The antibody studied here covers a largely strand-built surface of a T9SS type A sorting domain-containing protein from Emticicia sp. CRIBPO. This surface combines exposed leucine, valine and isoleucine side chains with several lysines and arginines.

Target sequence, which may be one domain of the protein: DYSKTETILIDAQSIQWVSLYPNPVTDYFALKADESMVIRRVDIYDQKGNLVLSTQEKPFTRINVEKLNAGIYQVKVTGNEGEISIQRMVKK

Starting antibody variable domains: VH: QVQLQQSGSEMARPGASVKLPCKASGDLLNNNIFHWVKQRHGHGPEWIGNIILQKDNINYAEKFKNKVTLTVDRSSRTVYMHLSRLTSEDSAVYYCTRHDQDTYMDYWGQGTSLTVSS VL: DILMTQTPLSLPVSLGDQASISCRSSQNLYLFLIGNKLEWYLQRPGQSPKLLIYKASNRASGVPDRFSGSGSGTDFTLKISRVEAEDLGIYYCFQTFDYPYTFGGGTKLEIK

In silico complex, binder last:
Amino acid sequence: DYSKTETILIDAQSIQWVSLYPNPVTDYFALKADESMVIRRVDIYDQKGNLVLSTQEKPFTRINVEKLNAGIYQVKVTGNEGEISIQRMVKK
Amino acid sequence: QVQLQQSGSEMARPGASVKLPCKASGDLLNNNIFHWVKQRHGHGPEWIGNIILQKDNINYAEKFKNKVTLTVDRSSRTVYMHLSRLTSEDSAVYYCTRHDQDTYMDYWGQGTSLTVSS
Amino acid sequence: DILMTQTPLSLPVSLGDQASISCRSSQNLYLFLIGNKLEWYLQRPGQSPKLLIYKASNRASGVPDRFSGSGSGTDFTLKISRVEAEDLGIYYCFQTFDYPYTFGGGTKLEIK
Repeated sequence: DYSKTETILIDAQSIQWVSLYPNPVTDYFALKADESMVIRRVDIYDQKGNLVLSTQEKPFTRINVEKLNAGIYQVKVTGNEGEISIQRMVKK
Repeated sequence: QVQLQQSGSEMARPGASVKLPCKASGDLLNNNIFHWVKQRHGHGPEWIGNIILQKDNINYAEKFKNKVTLTVDRSSRTVYMHLSRLTSEDSAVYYCTRHDQDTYMDYWGQGTSLTVSS
Repeated sequence: DILMTQTPLSLPVSLGDQASISCRSSQNLYLFLIGNKLEWYLQRPGQSPKLLIYKASNRASGVPDRFSGSGSGTDFTLKISRVEAEDLGIYYCFQTFDYPYTFGGGTKLEIK
């Protein structure tokens, strides 16, 4: 299903250099990066792949998702050096 | 079926400000994103910023953060781009565009031609 | 910023020819579970851009099947199997992977 390029990127984007909590989330979640990593941007996509929120407002310890519908979301976390981690978020 | 109405031409002096409207003919849908694009004569287009309607989340290209302010007025179905401290470098056509993320239908205004001259 | 490089800058053709336009990005544009964040646009003289291809390979509604997009990651191609007069204009690739979103420099498709 995936090209060799896509497979390499999927592996890199699956590396968990950031933790997302709480999960499931009701109103707010936090991100905690490994000590050597700095978060630059967070983008949230719904299950259809629609972009529903983008933010670069620091600190990333209280990201407001109150107005998102309940469901499953993919959270793209971008680091200062271009690192990508994709985290699954369950919104209640 | 959704049409975006922009003003056709705007004239301004250097140092002034201008507010460019983009009025939608249909309801503003939460899955839509509005973008603004600058295109100087003889040049390619340049992305300015967007409004993600889910939470009216506004984002800017760094180059434009101190030049542009985007707002949305849901009651009038109008998105605005405010340009400040105008110079001749701001003379361009400014497009608003509306993207539906479910259908991938793109709607573009016909553009506002802004001329900044003394 | 993600740099988008298009080649050629100008592509002279005869009507009925096949045309091929290349776009390279300075970063990978593939996002897991979402796809390639790459679009192609055509801008005819005096007109707004028109979306042709989204997610690198999907034709937008109403776009003829003579247009096809391919590629993934950093290298993308737009092909037109038989050029018609209405296809003339400037083609732009556009990435939506990371802010600021950026266009390529353009490829002008014109008659020999």

Heavy-chain residues carry the prefix H:, light-chain residues L:, and target residues none. Numbering is sequential along each chain and follows no antibody scheme. All structures and effects below come from computational prediction and evaluation of the interface, not from measurement. Each variant is compared with the parent sequence, the best design up to that point.

Replacing L:phenylalanine 97 with tryptophan in CDR-L3 sharply decreases predicted affinity. L:Phe97 rests against Lys76 and Ile84, and its backbone hydrogen-bonds to Lys76. The variant cannot be placed reliably on the target, so the cause is uncertain, though the larger double ring may not fit here. The parent sequence is retained.

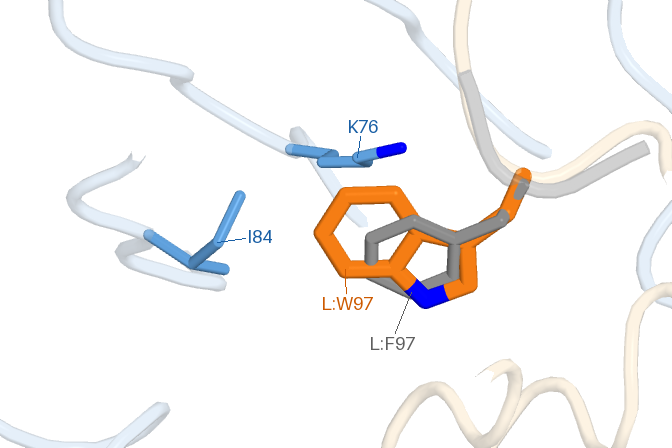
L:Phe97 to tryptophan near Lys76 and Ile84, with the old side chain gray, the new one orange and target residues blue. These views use one predicted model apiece and draw its polar contacts as dashes; a bond that most other predictions lack is treated as absent in the text.

Changing H:aspartate 102 to lysine, L:tyrosine 30 to arginine and L:tyrosine 101 to arginine is predicted to destabilize the complex severely. In the parent, H:Asp102 of CDR-H3 forms a salt bridge with Lys48 and a hydrogen bond with Asn50. L:Tyr30 of CDR-L1 lies against Tyr2, Glu6, Leu9 and Ile10, while L:Tyr101 of CDR-L3 only grazes Leu51. No dependable binding geometry emerges for the variant, which is dropped. A lysine facing Lys48 would turn attraction into repulsion, but any of the three replacements could be responsible.

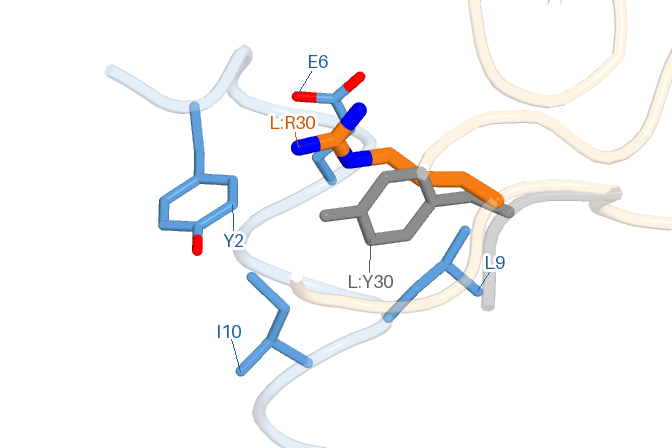
L:Tyr30 to arginine near Tyr2, Glu6, Leu9 and Ile10, with the variant laid onto the earlier pose.

With H:lysine 55 to alanine, H:methionine 105 to glutamate and L:phenylalanine 32 to proline, the modelled interface improves. In CDR-H2, H:Lys55 lies against Leu53 and hydrogen-bonds to the Asn64 backbone; alanine keeps only light contacts nearby. The neighboring H:Asp56 gains a salt bridge with Lys67, perhaps because a competing positive charge is gone. In CDR-L1, proline trades the contacts of L:Phe32 with Ile10 and Gln13 for packing against Ile8 and Ile86, and L:Asn28 and L:Tyr30 lose some of their packing. L:Asp98 also gains a salt bridge with Arg41, while H:105 in CDR-H3 has no lasting target contact in either form. The credit cannot be divided, and all three replacements enter the parent sequence.

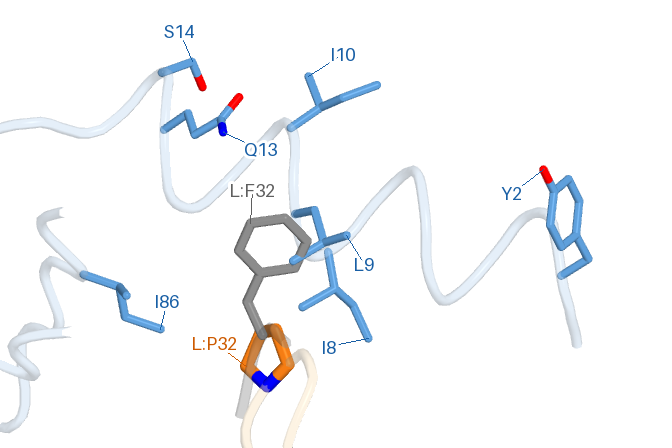
L:Phe32 to proline, with Ile8, Ile10, Gln13 and Ile86 among the surrounding target residues.

The combination of H:isoleucine 52 to arginine, H:asparagine 57 to histidine and H:asparagine 59 to tyrosine greatly decreases predicted affinity. These CDR-H2 residues read one stretch of the target: H:Ile52 covers Leu51, Val52 and Leu53, and both asparagines hydrogen-bond to the Ser54 backbone. The variant's placement is unresolved. Putting a charge on a hydrophobic patch and enlarging two short hydrogen-bonding side chains are both plausible costs, and none of the replacements is kept.

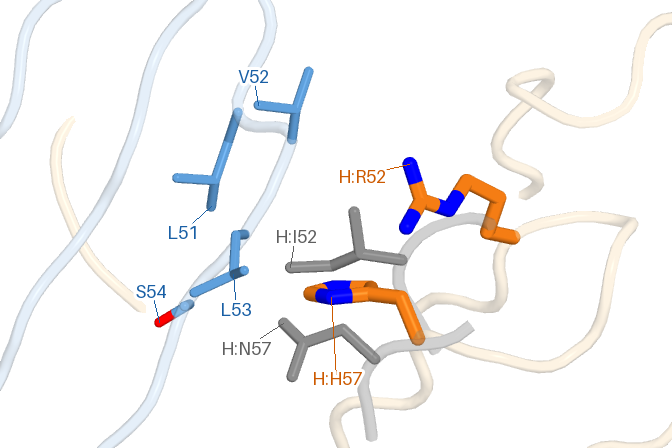
H:Ile52 to arginine and H:Asn57 to histidine beside Leu51, Val52, Leu53 and Ser54.

When L:phenylalanine 97 becomes proline, the modelled interface deteriorates. The backbone hydrogen bond to Lys76 and the packing against Ile84 disappear, leaving glancing contacts with Arg41, Asp43 and Lys76. Proline has less reach and restricts the backbone, either of which could matter. Phenylalanine stays.

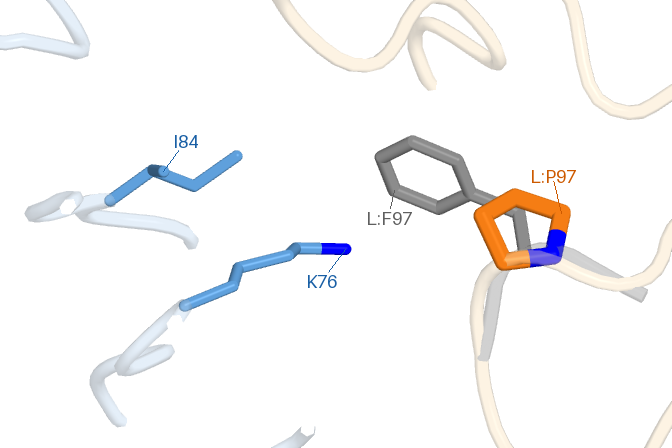
L:Phe97 to proline near Lys76 and Ile84.

Replacing H:aspartate 56 with glutamate leaves predicted affinity essentially unchanged. Both acids form the salt bridge with Lys67, whose flexible side chain can probably accommodate the extra methylene group. The parent keeps aspartate.

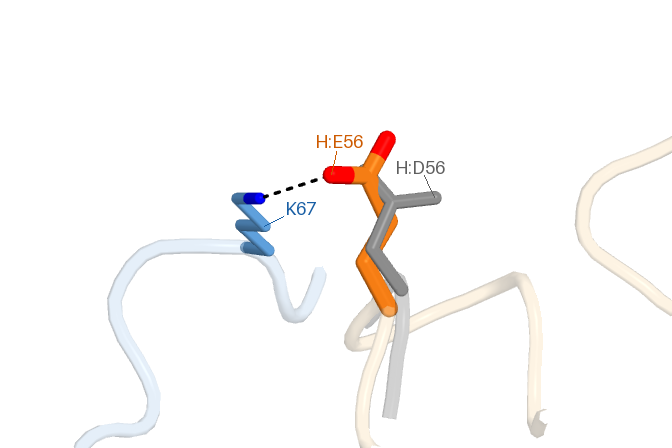
H:Asp56 to glutamate beside Lys67.

A variant carrying L:leucine 31 to alanine, L:leucine 33 to arginine and L:phenylalanine 97 to histidine makes little difference to the modelled interface. In CDR-L1, L:31 gives up its packing on Tyr45 and Lys76, and L:33 leaves Leu9 to brush Gln74 and Ile86. L:His97 only skims Arg41 and Lys76, without the backbone hydrogen bond. These losses do not explain the neutral result, although they suggest that the phenylalanine's contacts are not indispensable in every context. The variant is not adopted.

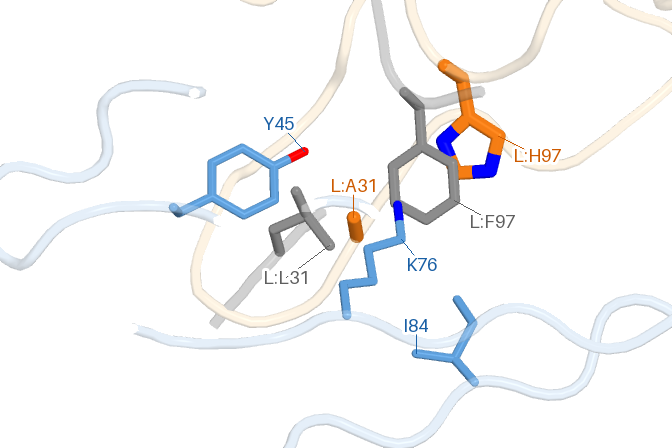
L:Phe97 to histidine and L:Leu31 to alanine near Tyr45, Lys76 and Ile84.

Changing H:histidine 99 to leucine is predicted to stabilize the complex. Neither side chain makes a persistent contact with the target, so the interface offers no direct explanation. Leucine may pack better within the antibody and help position CDR-H3. It joins the parent sequence.

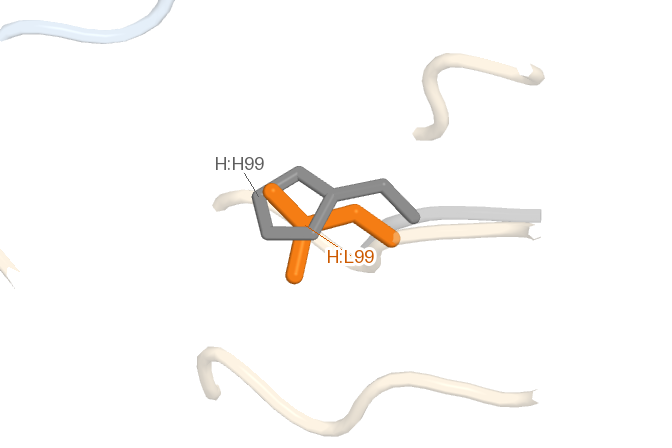
H:His99 to leucine, with no target residue close enough to be drawn.

Predicted affinity decreases steeply with H:glutamine 54 to aspartate, H:asparagine 57 to glutamine and L:tyrosine 99 to serine. In the parent, H:Gln54 of CDR-H2 touches Val52 and hydrogen-bonds to the Lys67 backbone, H:Asn57 bonds to the Ser54 backbone, and L:Tyr99 of CDR-L3 contacts Arg41 and Ser54. None of the new residues holds a steady contact. The antibody shifts, also losing the packing of H:Ile52 on Val52 and the salt bridge from L:Asp98 to Arg41. No single replacement can be blamed, and the parent stands.

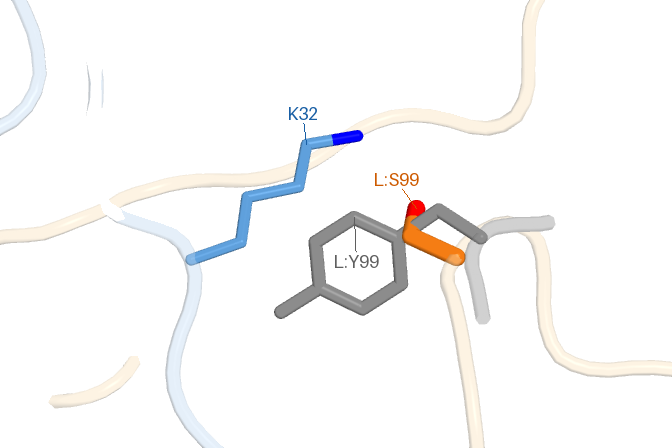
L:Tyr99 to serine with target Lys32, the old binder laid onto the new pose.

Replacing L:aspartate 98 with glutamate in CDR-L3 is predicted to destabilize the complex strongly. The aspartate pairs with Arg40 and Arg41, whereas glutamate pairs with Lys76 and comes close to the like-charged Asp43. The antibody moves, and despite new contacts with Gly49, Asn50 and Asn69, H:Ile33 loses Leu51 and H:Ile52 loses both Leu51 and Leu53. Conserving charge is apparently not enough: a longer acid can find another partner and disturb distant packing. Aspartate is retained.

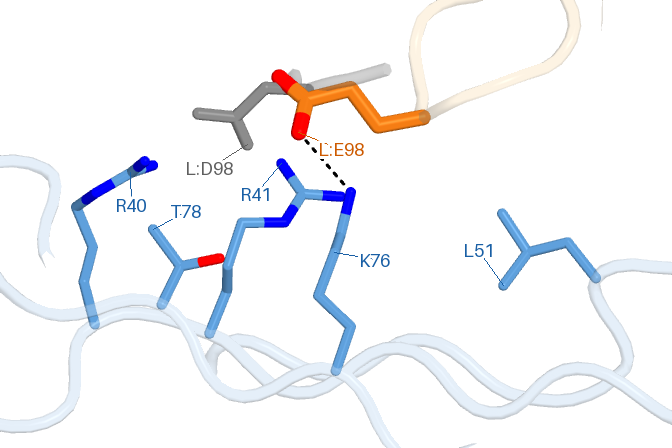
L:Asp98 to glutamate among Arg40, Arg41, Leu51, Lys76 and Thr78.

The modelled interface deteriorates markedly when H:isoleucine 33 changes to aspartate. This CDR-H1 isoleucine sits against Leu51, which aspartate scarcely reaches. A carboxylate is costly to strip of water and gains little from a leucine, which probably explains the loss. CDR-H2 also gives up packing on Val52, Leu53 and Ser54, and new light-chain contacts with Lys48, Gly49 and Gln74 do not compensate. The replacement is discarded.

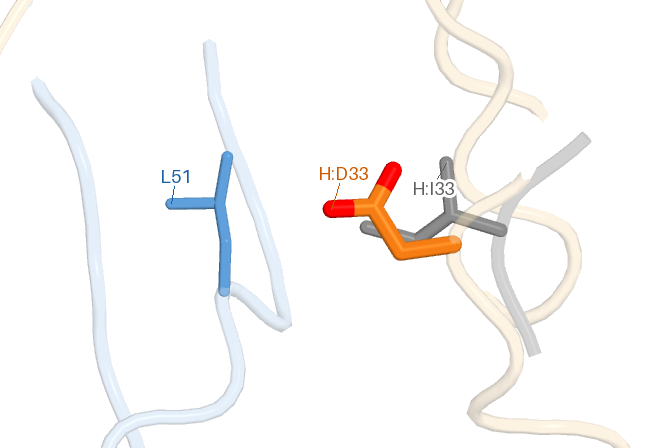
H:Ile33 to aspartate beside Leu51.

With L:tyrosine 99 to alanine, predicted affinity increases. Alanine still touches Arg41 but gives up the tyrosine's packing and hydrogen bond at Ser54. Meanwhile H:Asn59 gains a hydrogen bond to Arg41 and H:Asn57 settles against Leu53, suggesting that removing the ring lets CDR-H2 fit more closely. There are costs: L:Phe97 no longer lies against Lys76, and L:Asp98 loses its Arg41 salt bridge and approaches Asp43. The gain also hints that the earlier serine variant suffered from something other than losing this ring. Alanine enters the parent sequence.

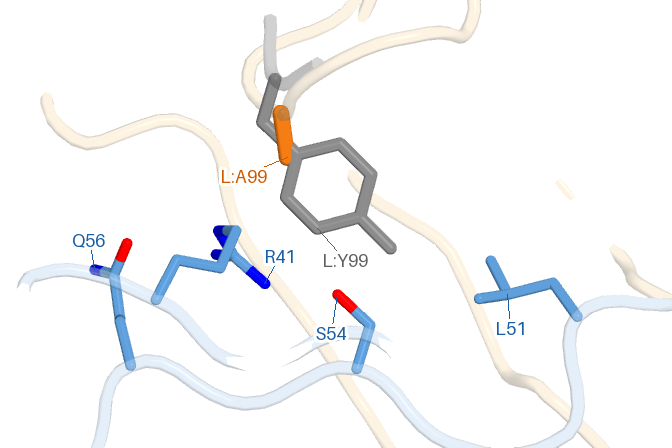
L:Tyr99 to alanine near Arg41, Leu51, Ser54 and Gln56.

Together, H:alanine 55 to phenylalanine, H:aspartate 102 to glutamate and L:leucine 31 to asparagine decrease predicted affinity. The antibody adopts a different pose. H:55 moves from Leu53 to Gln47, Tyr73, Gln74 and Arg88. H:102 abandons Lys48 and Asn50 for Tyr45 and Lys76, close to the negative Asp43, and L:31 exchanges Tyr45 and Lys76 for a hydrogen bond to the Val52 backbone. These contacts describe another docking arrangement and say little about each replacement alone. The parent is kept.

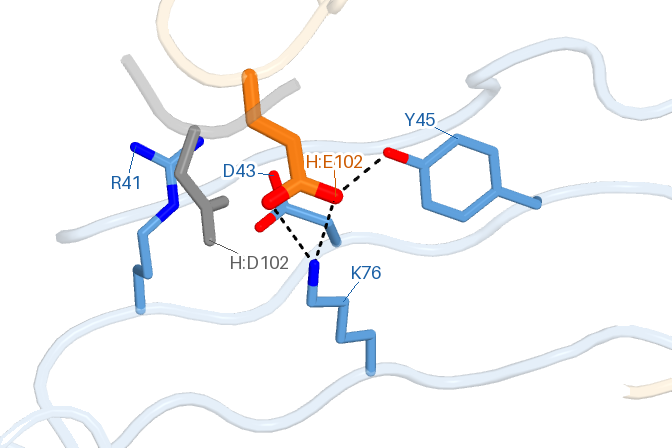
H:Asp102 to glutamate near Arg41, Asp43, Tyr45 and Lys76, the old binder laid onto the new pose.

Changing L:leucine 33 to glycine has no clear effect on predicted affinity. By now the leucine merely brushes Tyr2, and glycine makes no lasting contact, so there seems to be little to lose. Leucine remains.

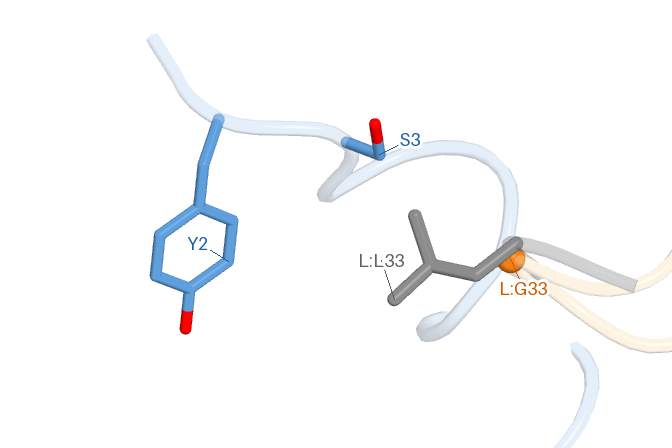
L:Leu33 to glycine near Tyr2 and Ser3.

Replacing H:glutamine 101 with histidine in CDR-H3 is predicted to destabilize the complex. Both residues lie against Asn50, but glutamine hydrogen-bonds to the Leu51 backbone and histidine to Asn50 instead. The flexible amide probably reaches a backbone anchor that the rigid ring cannot, and it stays in the parent.

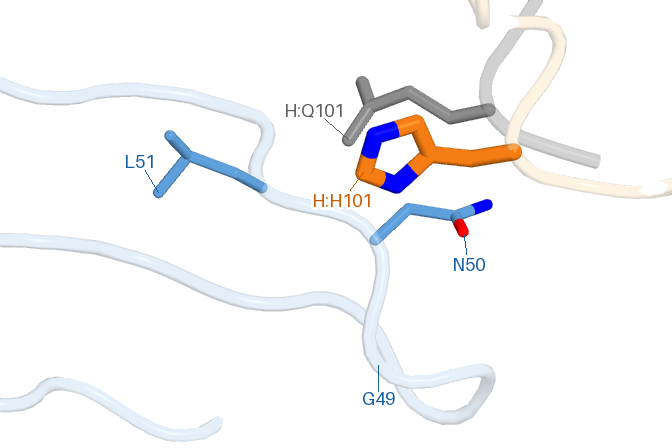
H:Gln101 to histidine beside Gly49, Asn50 and Leu51.

The modelled interface is about as good after H:glutamine 54 changes to glutamate. The two side chains have nearly the same shape and both rest on Val52. The added charge finds no salt bridge, and the replacement is not carried forward.

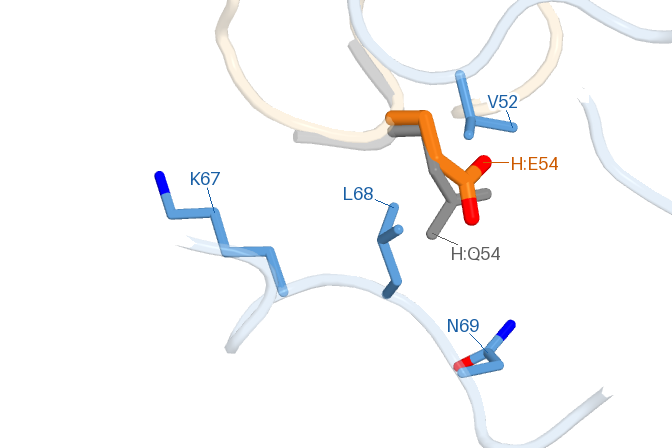
H:Gln54 to glutamate near Val52, Lys67, Leu68 and Asn69.

Changing L:isoleucine 34 to leucine in CDR-L1 is predicted to leave the stability of the complex much the same. Either isomer covers Tyr45 and Gly49, suggesting that the position of the branch matters little. The parent keeps isoleucine.

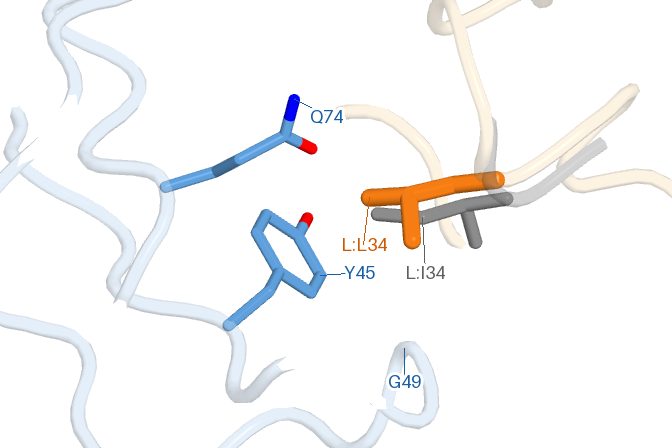
L:Ile34 to leucine near Tyr45, Gly49 and Gln74.

With L:asparagine 28 to serine, predicted affinity holds steady. This CDR-L1 position touches Leu9 in the starting design, but neither the current parent nor the variant maintains a target contact there. Asparagine is retained.

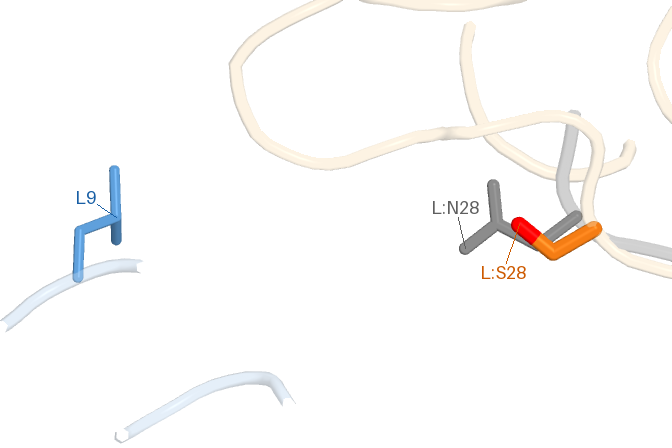
L:Asn28 to serine with Leu9.

The best design overall therefore carries H:Ala55, H:Leu99, H:Glu105, L:Pro32 and L:Ala99. Its interface is modelled with confidence, and its predicted affinity is far higher than that of the starting antibody.

Final sequence: VH: QVQLQQSGSEMARPGASVKLPCKASGDLLNNNIFHWVKQRHGHGPEWIGNIILQADNINYAEKFKNKVTLTVDRSSRTVYMHLSRLTSEDSAVYYCTRLDQDTYEDYWGQGTSLTVSS VL: DILMTQTPLSLPVSLGDQASISCRSSQNLYLPLIGNKLEWYLQRPGQSPKLLIYKASNRASGVPDRFSGSGSGTDFTLKISRVEAEDLGIYYCFQTFDAPYTFGGGTKLEIK

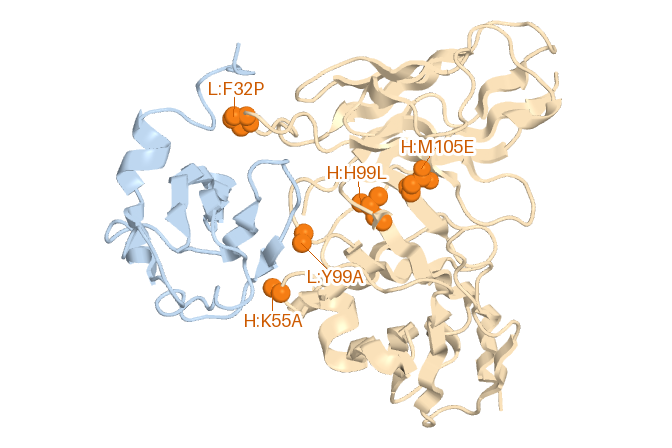
The final complex, with the target pale blue, the antibody pale orange and side chains that differ from the start as orange spheres.

The predictions favor a binder that covers Leu51, Val52 and Leu53 with hydrophobic side chains, here H:Ile33 and H:Ile52, and secures the adjacent backbone with amides: H:Gln101 at Leu51, and H:Asn57 and H:Asn59 at Ser54. Around this core, acids meet the target's positive charges. L:98 is best kept as the short aspartate facing Arg40, H:Asp102 pairs with Lys48, and either acid at H:56 serves Lys67. On the light-chain side, L:Phe97 meets Ile84 and Lys76, and isoleucine or leucine at L:34 covers Tyr45.

The models also favor a small alanine at L:99 and leucine at H:99, away from the target. H:Ala55, H:Glu105 and L:Pro32 are supported only as a group, while L:28 and L:33 appear tolerant. The predictions argue against an acid at H:33 facing Leu51, a longer acid at L:98, tryptophan or proline at L:97 and histidine at H:101. Combinations that rebuild the CDR-H2 contacts along Leu51 to Ser54, or that alter H:Asp102, also fare poorly in the models, although their individual replacements remain untested alone.